# Redesigning an antibody against a Streptomyces DUF5753 domain-containing protein

Target sequence: MERKAARILDYSTNLVMGILQTEAYARAIFQGYFSRGEEEVIEGKVTARVRRRDVFDRDAPPYLWSILHEACLRTIVGSVEVMAGQLEYLLTAAASPHIKLQVMPFSAGAPAASTRPFTVLRFTGAPTVLYTETRVGGRMHDSARTVDAALDDYDLLRAHALSPDRSVTLLKTLLKEYRA

Starting Fv, numbered sequentially along each chain: VH: QVQLVQSGGEVKKPGASVKVSCKASGYDINQFAISWVRQAPGQGLEWMGWIRFKYGTPNYEQKFQGRVTMTTDTSTGTAYMELRSLTSDDTAVYYCARDIQLAAKRGTTYWMDVWGQGTTVTVSS VL: DIQLTQSPDSLAVSLGERATINCKSSQSLSGNTKRLHALAWYQQKPGQPPKLLIYWGSIQASGVPDRFSGSGSGTDFTLTISSLQAEDVAVYYCQQSLQGPATFGGGTKVDIK

Co-folded model of the target and the binder:
Amino acid sequence: MERKAARILDYSTNLVMGILQTEAYARAIFQGYFSRGEEEVIEGKVTARVRRRDVFDRDAPPYLWSILHEACLRTIVGSVEVMAGQLEYLLTAAASPHIKLQVMPFSAGAPAASTRPFTVLRFTGAPTVLYTETRVGGRMHDSARTVDAALDDYDLLRAHALSPDRSVTLLKTLLKEYRA
Amino acid sequence: QVQLVQSGGEVKKPGASVKVSCKASGYDINQFAISWVRQAPGQGLEWMGWIRFKYGTPNYEQKFQGRVTMTTDTSTGTAYMELRSLTSDDTAVYYCARDIQLAAKRGTTYWMDVWGQGTTVTVSS
Amino acid sequence: DIQLTQSPDSLAVSLGERATINCKSSQSLSGNTKRLHALAWYQQKPGQPPKLLIYWGSIQASGVPDRFSGSGSGTDFTLTISSLQAEDVAVYYCQQSLQGPATFGGGTKVDIK
């Protein structure tokens, strides 16, 4: 899915977007879901999550626009050390020519806070799709009406999020707090 | 504790090769690359290349292409740098350093946050 | 390759006074954001390996005292030691990571006056 996309638009609220997760962050998430003694399942999930970043190693990597709600940056996954490593990676990602990273601040209010997370995938020569994740699995939506509504929602989210530069400033501040 | 421990100093004749080891411990070695940097006596720092443990594919500075080989042994957590066809201009302290991992095939490593103690290589003619 | 020029080559500063080290790049080190610059600063004390002080132009590495700060943008960057201590006697190097190969400045030696 992501391997063929030309452009990816993502809004994430409670967890850092999977393609932007460090191994330690992903492991901490899966350790929270699985019982003791399921270590092979956990390592399989971590490996799969980390391999999603391989899309940026291809000859024509996708352009990514990622909006991360401030809530996911302040929710301690694993430990403060895991969070510091995760924020370090987000700063590296923000410096990439293929990635635009914005933070949705708590101050943006109810319209931004009430919007559920979603991903829009654009392809060269194929229809645009909307992806949503639920507890029971992911859903793909390809009707033009549904996709156009999601694109309109994304434009609104982009307008309420911090600018890329202000988002980097917040990430630097949070990183310093986690290292204190 | 994050540590990089290098092999001991060596004296070589021109035309010989040297292989310096760098043992990484105290962190998840698959998350980070190892850079190799050298410093000639009284001179500044010169970046030579980097390698990731996980992928084993090195990236060399053009000046060293054809003379340098960087490898890893994930089972021991050890990185290696071999420099061949030595001349007196290769006399230097050779450092390994941990770099922040970027996209493995496309980027240079950016920040060397933990350094080994250095290995002095002397090439006497 | 991106060239980095440091100035001055050496600097003598009284204890407790401000030390300022400059690094000039042959081209802009700003990436896609004007707040992240692909520049780092290292400290190297005699007989020791380099130590990372500052990265992304202005972010302090872990364990680095607050008296060390990085600033600047584009092609012009500054490392500032706000109140020089005896243990700060060292050579300081800037380093760019915008493009391969990673390159270093020539160094600035800081001594106590």
């Amino acid at each position: 899915m992501e391997r063929k996309a030309a452009r990816i638009l993502d809004y994430s609220t409670n967890l850092v977007m999977g393609i932007l997760q460090t191994e330690a962050y992903a492991r901490a998430i899966f350790q929270g879901y699985f019982s003791r003694g399921e270590e092979e399942v956990i390592e399989g999930k971590v490996t799969a999550r980390v391999r999603r970043r391989d899309v940026f190693d291809r000859d024509a990597p996708p352009y990514l626009w990622s909006i991360l709600h401030e809530a996911c940056l302040r929710t301690i996954v694993g430990s403060v050390e895991v969070m510091a490593g995760q924020l370090e990676y987000l700063l590296t990602a923000a410096a990439s020519p293929h990635i635009k990273l914005q933070v949705m601040p708590f101050s943006a209010g109810a319209p931004a806070a009430s919007t559920r997370p979603f991903t829009v995938l654009r392809f060269t020569g194929a229809p645009t799709v909307l992806y949503t994740e639920t507890r029971v699995g992911g859903r793909m939506h390809d009707s033009a009406r549904t996709v156009d509504a999601a694109l309109d929602d994304y434009d609104l989210l982009r307008a309420h999020a911090l600018s890329p530069d202000r988002s980097v400033t917040l990430l630097k501040t949070l990183l310093k707090e986690y290292r204190a | 504790q994050v540590q990089l421990v290098q092999s001991g100093g060596e004296v070589k004749k021109p035309g010989a090769s040297v292989k310096v080891s760098c043992k990484a411990s105290g962190y998840d070695i698959n998350q980070f690359a190892i850079s190799w940097v050298r410093q000639a006596p009284g001179q500044g720092l010169e970046w030579m290349g980097w390698i990731r443990f996980k992928y084993g594919t090195p990236n060399y500075e053009q000046k060293f292409q054809g003379r340098v080989t960087m490898t890893t042994d994930t089972s021991t957590g050890t990185a290696y740098m071999e420099l061949r066809s030595l001349t007196s201009d290769d006399t230097a302290v050779y450092y390994c350093a941990r770099d922040i991992q970027l996209a493995a095939k496309r980027g240079t490593t950016y920040w060397m946050d933990v350094w080994g103690q250095g290995t002095t290589v002397t090439v006497s003619s | 390759d991106i060239q980095l020029t440091q100035s001055p080559d050496s600097l003598a500063v009284s204890l407790g006074e401000r030390a300022t080290i400059n690094c000039k790049s042959s081209q802009s080190l700003s990436g896609n954001t004007k707040r992240l610059h692909a520049l780092a600063w290292y400290q190297q004390k005699p007989g020791q390996p380099p130590k990372l002080l500052i990265y992304w132009g202005s972010i302090q590495a872990s364990g680095v005292p607050d008296r060390f700060s990085g600033s600047g943008s584009g092609t012009d960057f500054t490392l500032t030691i706000s109140s020089l201590q005896a243990e700060d006697v060292a050579v300081y190097y800037c380093q760019q990571s915008l493009q391969g190969p990673a390159t270093f400045g020539g160094g600035t030696k800081v001594d106590i006056k």

Every structure and outcome here comes from computational prediction, and no binding has been measured.

## 1. What do larger side chains do in CDR-H3?

With isoleucine in place of VH Ala103 and phenylalanine in place of VH Gly107, predicted affinity rises. The alanine only grazes target Asp57, and the glycine has no lasting contact. Ile103 rests against target Tyr89, Thr92 and Ala93, while Phe107 covers Ala95, Ser96 and Pro97. Burying this largely nonpolar surface probably helps, though neither mutation is tested alone. This variant becomes the incumbent, the design to beat.

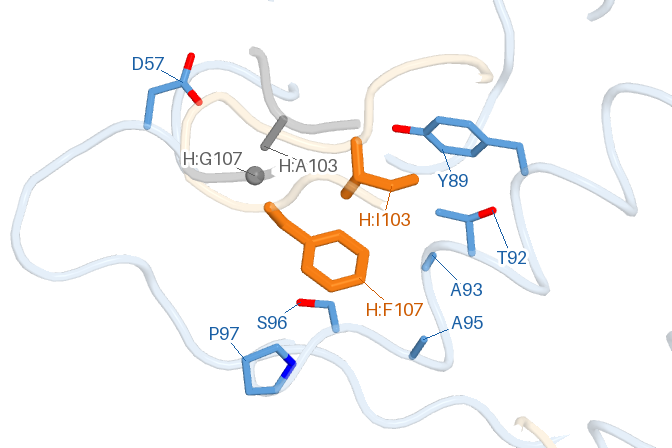
VH Ile103 and Phe107 near target Tyr89, Thr92 and Pro97, with old side chains gray, new ones orange and target residues blue. These views use one predicted model apiece and draw its polar contacts as dashes; the description keeps to bonds found in a majority of the models.

## 2. What if VH Arg106 and VL Ser58 change together?

Glutamine in place of VH Arg106, with isoleucine in place of VL Ser58, is predicted to be damaging. The arginine hydrogen-bonds to the backbone of target Asp59, whereas glutamine bonds to that of Arg58 and offers this acidic area no positive charge. Isoleucine lacks serine's hydroxyl and holds target Lys172 only through backbone. Either change could be responsible, and the incumbent stays.

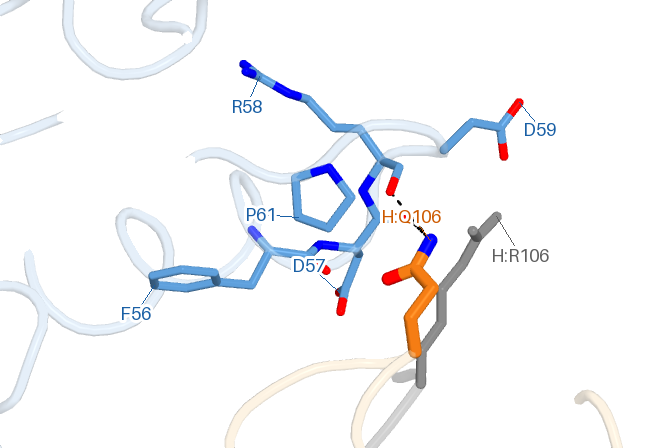
Glutamine in place of VH Arg106, beside target Asp57, Arg58 and Asp59.

## 3. How does an acid fare at VH 109?

Aspartate in place of VH Thr109 is predicted to be strongly deleterious. The threonine has no consistent target contact, and the variant cannot be placed reliably on the target, so contacts do not explain the result. The mutation is dropped.

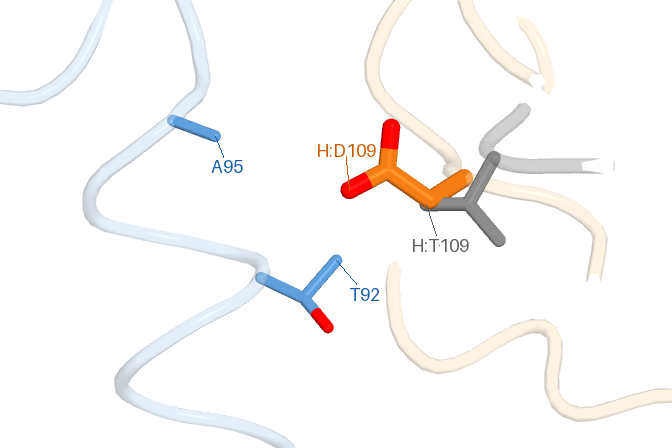
Aspartate in place of VH Thr109, near target Thr92 and Ala95.

## 4. What happens when both CDR-H3 and CDR-L1 are altered?

This variant has serine in place of VH Lys105, histidine in place of VH Phe107 and tryptophan in place of VL Lys34. The modelled interaction gets much weaker, and no dependable pose emerges. In the incumbent, which stays, Lys105 lies against target Asp57, Phe107 covers Ala95 to Pro97, and the Lys34 backbone bonds to Asp165. Losing positive charge near acids may hurt, as may making position 107 more polar.

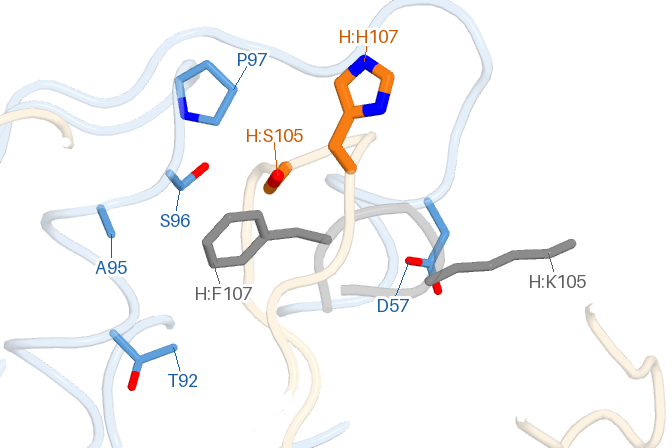
VH Ser105 and His107, overlaid on the earlier design's pose, near target Asp57, Ala95 and Pro97.

## 5. How does an acid fare at VL 58?

Aspartate in place of VL Ser58 is predicted to be beneficial. The serine's hydrogen bond to target Lys172 becomes a salt bridge. Since nothing else is mutated, the gain belongs to this residue, most likely through pairing opposite charges. Asp58 joins the incumbent.

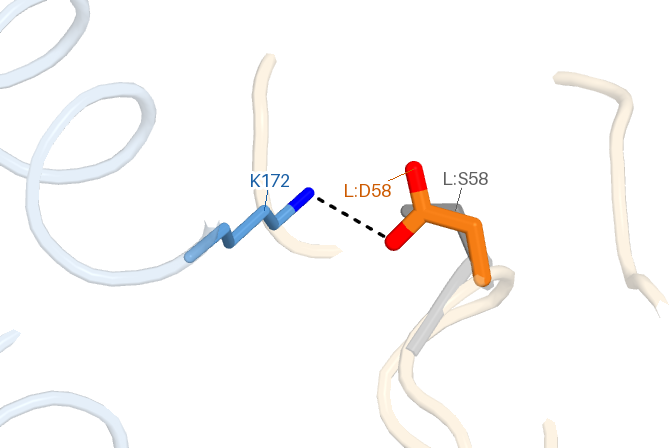
Aspartate in place of VL Ser58, beside target Lys172.

## 6. What about nonpolar residues at VH 109 and VL 58?

With valine in place of VH Thr109 and phenylalanine in place of VL Asp58, predicted affinity falls sharply and the pose becomes uncertain. Thr109 only brushes target Thr92, while Asp58 supplies the salt bridge to Lys172 that phenylalanine cannot form. That loss is a plausible cause, but valine may contribute. Neither is kept.

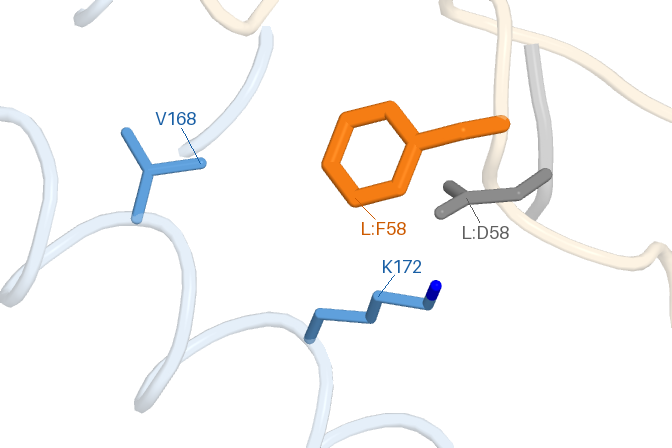
Phenylalanine in place of VL Asp58, near target Val168 and Lys172.

## 7. What do compact residues do in CDR-H1 and CDR-L1?

Glycine in place of VH Ala33, proline in place of VL Asn32 and serine in place of VL Arg35 are together predicted to be advantageous. VH 33 makes no stable contact either way. Proline trades hydrogen bonds to the backbone of target Ala95 and Ser96 for contact with Pro97. Ser35 keeps arginine's backbone bond to target Lys172 and adds hydrogen bonds to Asp165. It also removes a positive charge near that lysine, which may help. All three carry forward, sharing the credit.

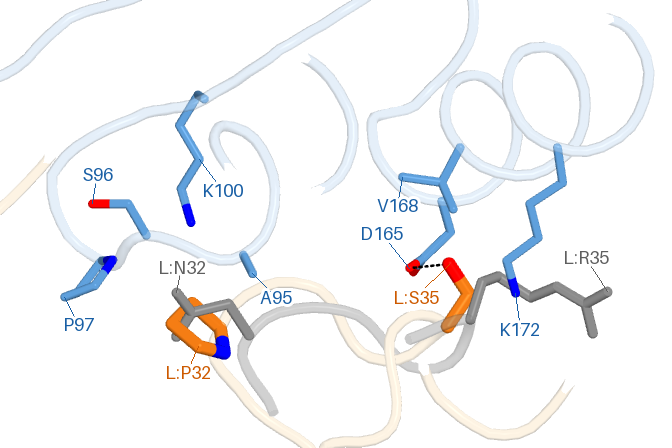
VL Pro32 and Ser35 near target Pro97, Asp165 and Lys172.

## 8. What if a glutamine and two aromatics are exchanged?

Here threonine is in place of VH Gln31, lysine in place of VL Tyr55 and serine in place of VL Trp56. The modelled interaction gets far weaker, leaving no trustworthy pose. In the retained incumbent, Gln31 hydrogen-bonds to target Arg53, Tyr55 bonds to Glu88 and Arg179, and Trp56 leans on Ala95. Removing both rings may leave too little surface against the target helix, although the mutations cannot be separated.

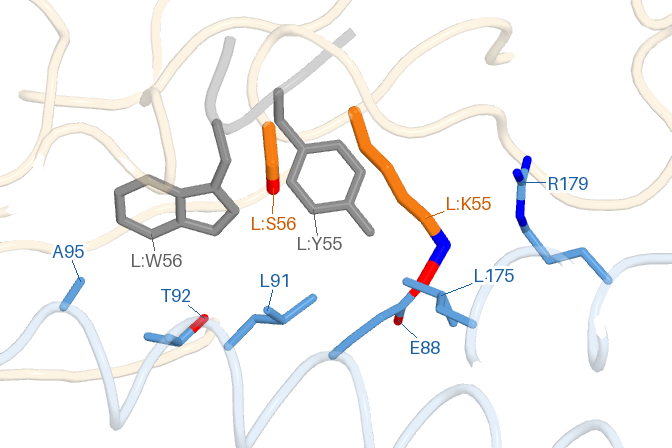
VL Lys55 and Ser56 near target Glu88, Ala95 and Arg179.

## 9. How do polar residues fare at VH 103 and VL 36?

Threonine in place of VH Ile103, with asparagine in place of VL Leu36, is predicted to be severely damaging. Isoleucine nestles among target Phe56, Tyr89, Ala93 and Ile99, but threonine only skims Asp57 and Tyr89. Leucine fits against target Leu91, Ala94, Ala95 and Val168, whereas asparagine keeps Val168 and bonds to the Leu91 backbone. That bond apparently cannot repay the lost hydrophobic burial, and the incumbent stands.

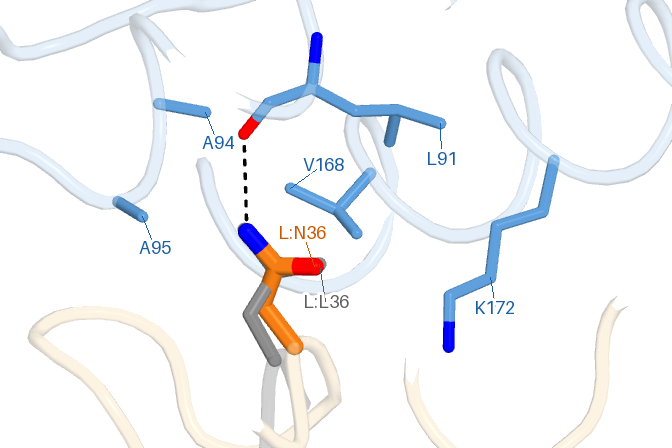
Asparagine in place of VL Leu36, among target Leu91, Ala94, Ala95 and Val168.

## 10. What do new charges do in VL?

With arginine in place of VL Pro32, asparagine in place of VL Thr33 and aspartate in place of VL Tyr55, predicted affinity falls. Arg32 still touches target Pro97 but approaches Lys100. Asn33 swaps a bond to the Ala94 backbone for bonds to Pro164 and Asp165, while VL Ser35 loses its own bonds to Asp165. Asp55 forms a salt bridge with target Arg179 but sits near Glu88. Repulsion between like charges may outweigh the gains, and the variant is set aside.

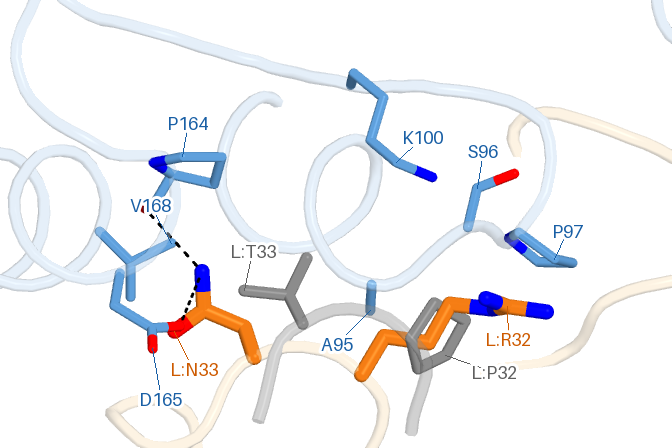
VL Arg32 and Asn33 near target Pro97, Lys100, Pro164 and Asp165.

## 11. What happens without the hydroxyls at VL 35 and 55?

Alanine in place of VL Ser35 and leucine in place of VL Tyr55 are predicted to be tolerated, with no clear gain. Alanine gives up the bonds to target Asp165, but touches Val168 and keeps the backbone bond to Lys172. Leucine loses tyrosine's bonds to Glu88 and Arg179 while still resting on Glu88. Those bonds seem dispensable here, perhaps offset by new contacts such as VL Trp56 with target Thr92. The incumbent remains.

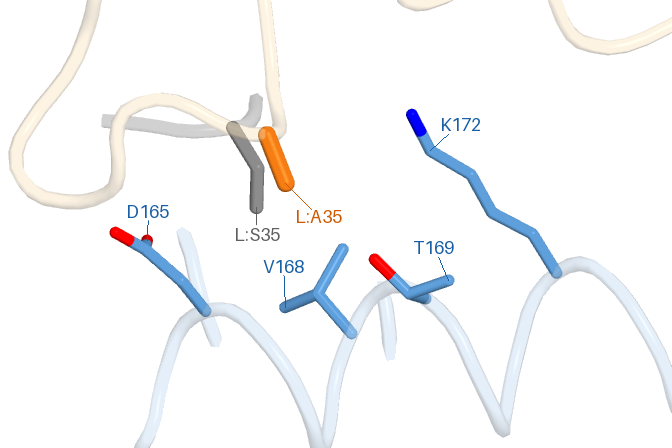
Alanine in place of VL Ser35, near target Asp165, Val168 and Lys172.

## 12. What does leucine do at VH 31?

Leucine in place of VH Gln31 is predicted to be neutral. A hydrogen bond to target Arg53 gives way to contact with Glu23, apparently an even trade. Glutamine stays.

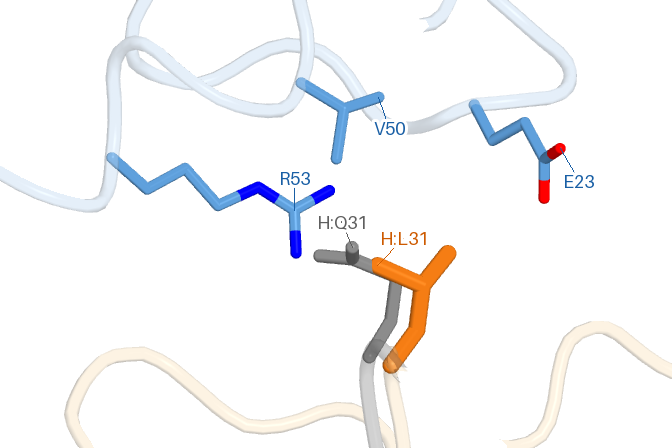
Leucine in place of VH Gln31, near target Glu23, Val50 and Arg53.

## 13. What if VH 28 and 32 change together?

With asparagine in place of VH Asp28 and histidine in place of VH Phe32, the modelled interaction gets stronger. The aspartate sits against target Glu23, acid beside acid, whereas neutral asparagine hydrogen-bonds to it. Position 32 has no persistent contact before or after. Elsewhere, VH Lys54 gains a salt bridge with target Asp57, and VH Gln31 lets go of Arg53. Relieved repulsion is a likely explanation, though histidine may act indirectly. Both enter the incumbent.

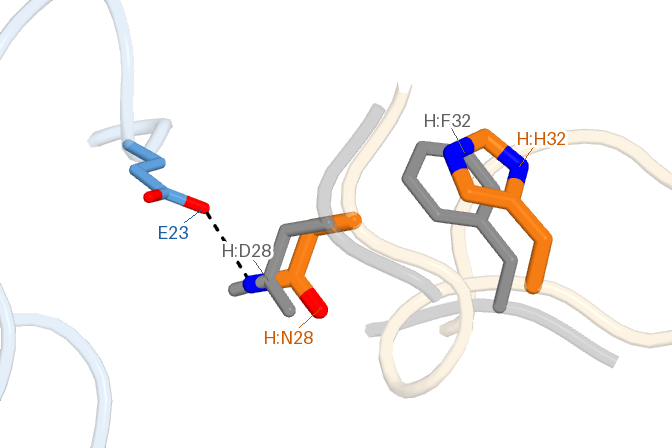
VH Asn28 and His32, shown with target Glu23.

## 14. How do leucines fare at VH 31 and VL 100?

Leucine in place of both VH Gln31 and VL Gly100 leaves predicted affinity about level. Gln31, now hydrogen-bonded to target Glu23, is exchanged for a leucine touching Val50, while VH Gln101 picks up a bond to Arg53. VL 100 forms no regular contact with either residue present. Neither mutation is adopted.

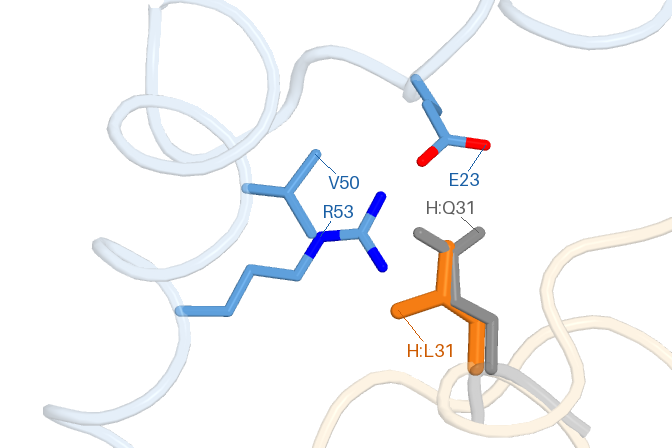
Leucine in place of VH Gln31, with target Glu23, Val50 and Arg53.

## 15. What if VH 31, 104 and 109 all change?

Leucine in place of VH Gln31, glycine in place of VH Ala104 and leucine in place of VH Thr109 are jointly predicted to be neutral. Leu31 loses the bond to target Glu23 but lies against it and Val50. Glycine loosens alanine's contact with Phe56, while Leu109 settles onto Thr92, which threonine only grazes. Gains and losses may cancel, and the incumbent holds.

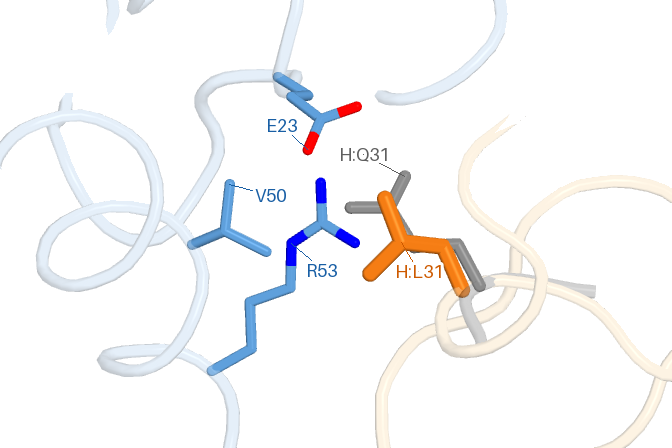
VH Leu31 in place of glutamine, beside target Glu23, Val50 and Arg53.

## What does this target want from a binder?

The best design is variant 13, predicted to bind far better than the start, with a confidently modelled interface. It carries VH Asn28, His32, Gly33, Ile103 and Phe107, plus VL Pro32, Ser35 and Asp58.

Final sequence: VH: QVQLVQSGGEVKKPGASVKVSCKASGYNINQHGISWVRQAPGQGLEWMGWIRFKYGTPNYEQKFQGRVTMTTDTSTGTAYMELRSLTSDDTAVYYCARDIQLIAKRFTTYWMDVWGQGTTVTVSS VL: DIQLTQSPDSLAVSLGERATINCKSSQSLSGPTKSLHALAWYQQKPGQPPKLLIYWGDIQASGVPDRFSGSGSGTDFTLTISSLQAEDVAVYYCQQSLQGPATFGGGTKVDIK

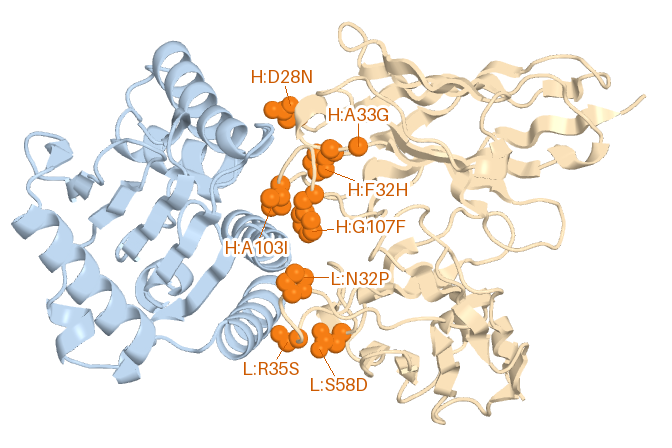
The final complex, with the target pale blue, the binder pale orange and side chains that differ from the start as orange spheres.

The predictions favor hydrophobic cover over the target's stretch from Tyr89 to Pro97, supplied by VH Ile103 and Phe107 and VL Pro32, Leu36 and Trp56. Around it, they favor matched charges: an acid at VL 58 for target Lys172, the only gain isolated by a single mutation, and VH Lys54, Lys105 and Arg106 facing target Asp54, Asp57 and Asp59. A neutral amide at VH 28 appears to suit target Glu23.

There is latitude at VH 31, which accepts leucine, and at VL 35 and 55, which together accept alanine and leucine. The predictions argue against aspartate at VH 109 and, from combined mutations, against polar replacements at the hydrophobic contacts, nonpolar residues at VL 58, and like charges beside target Glu23, Glu88 or Lys100.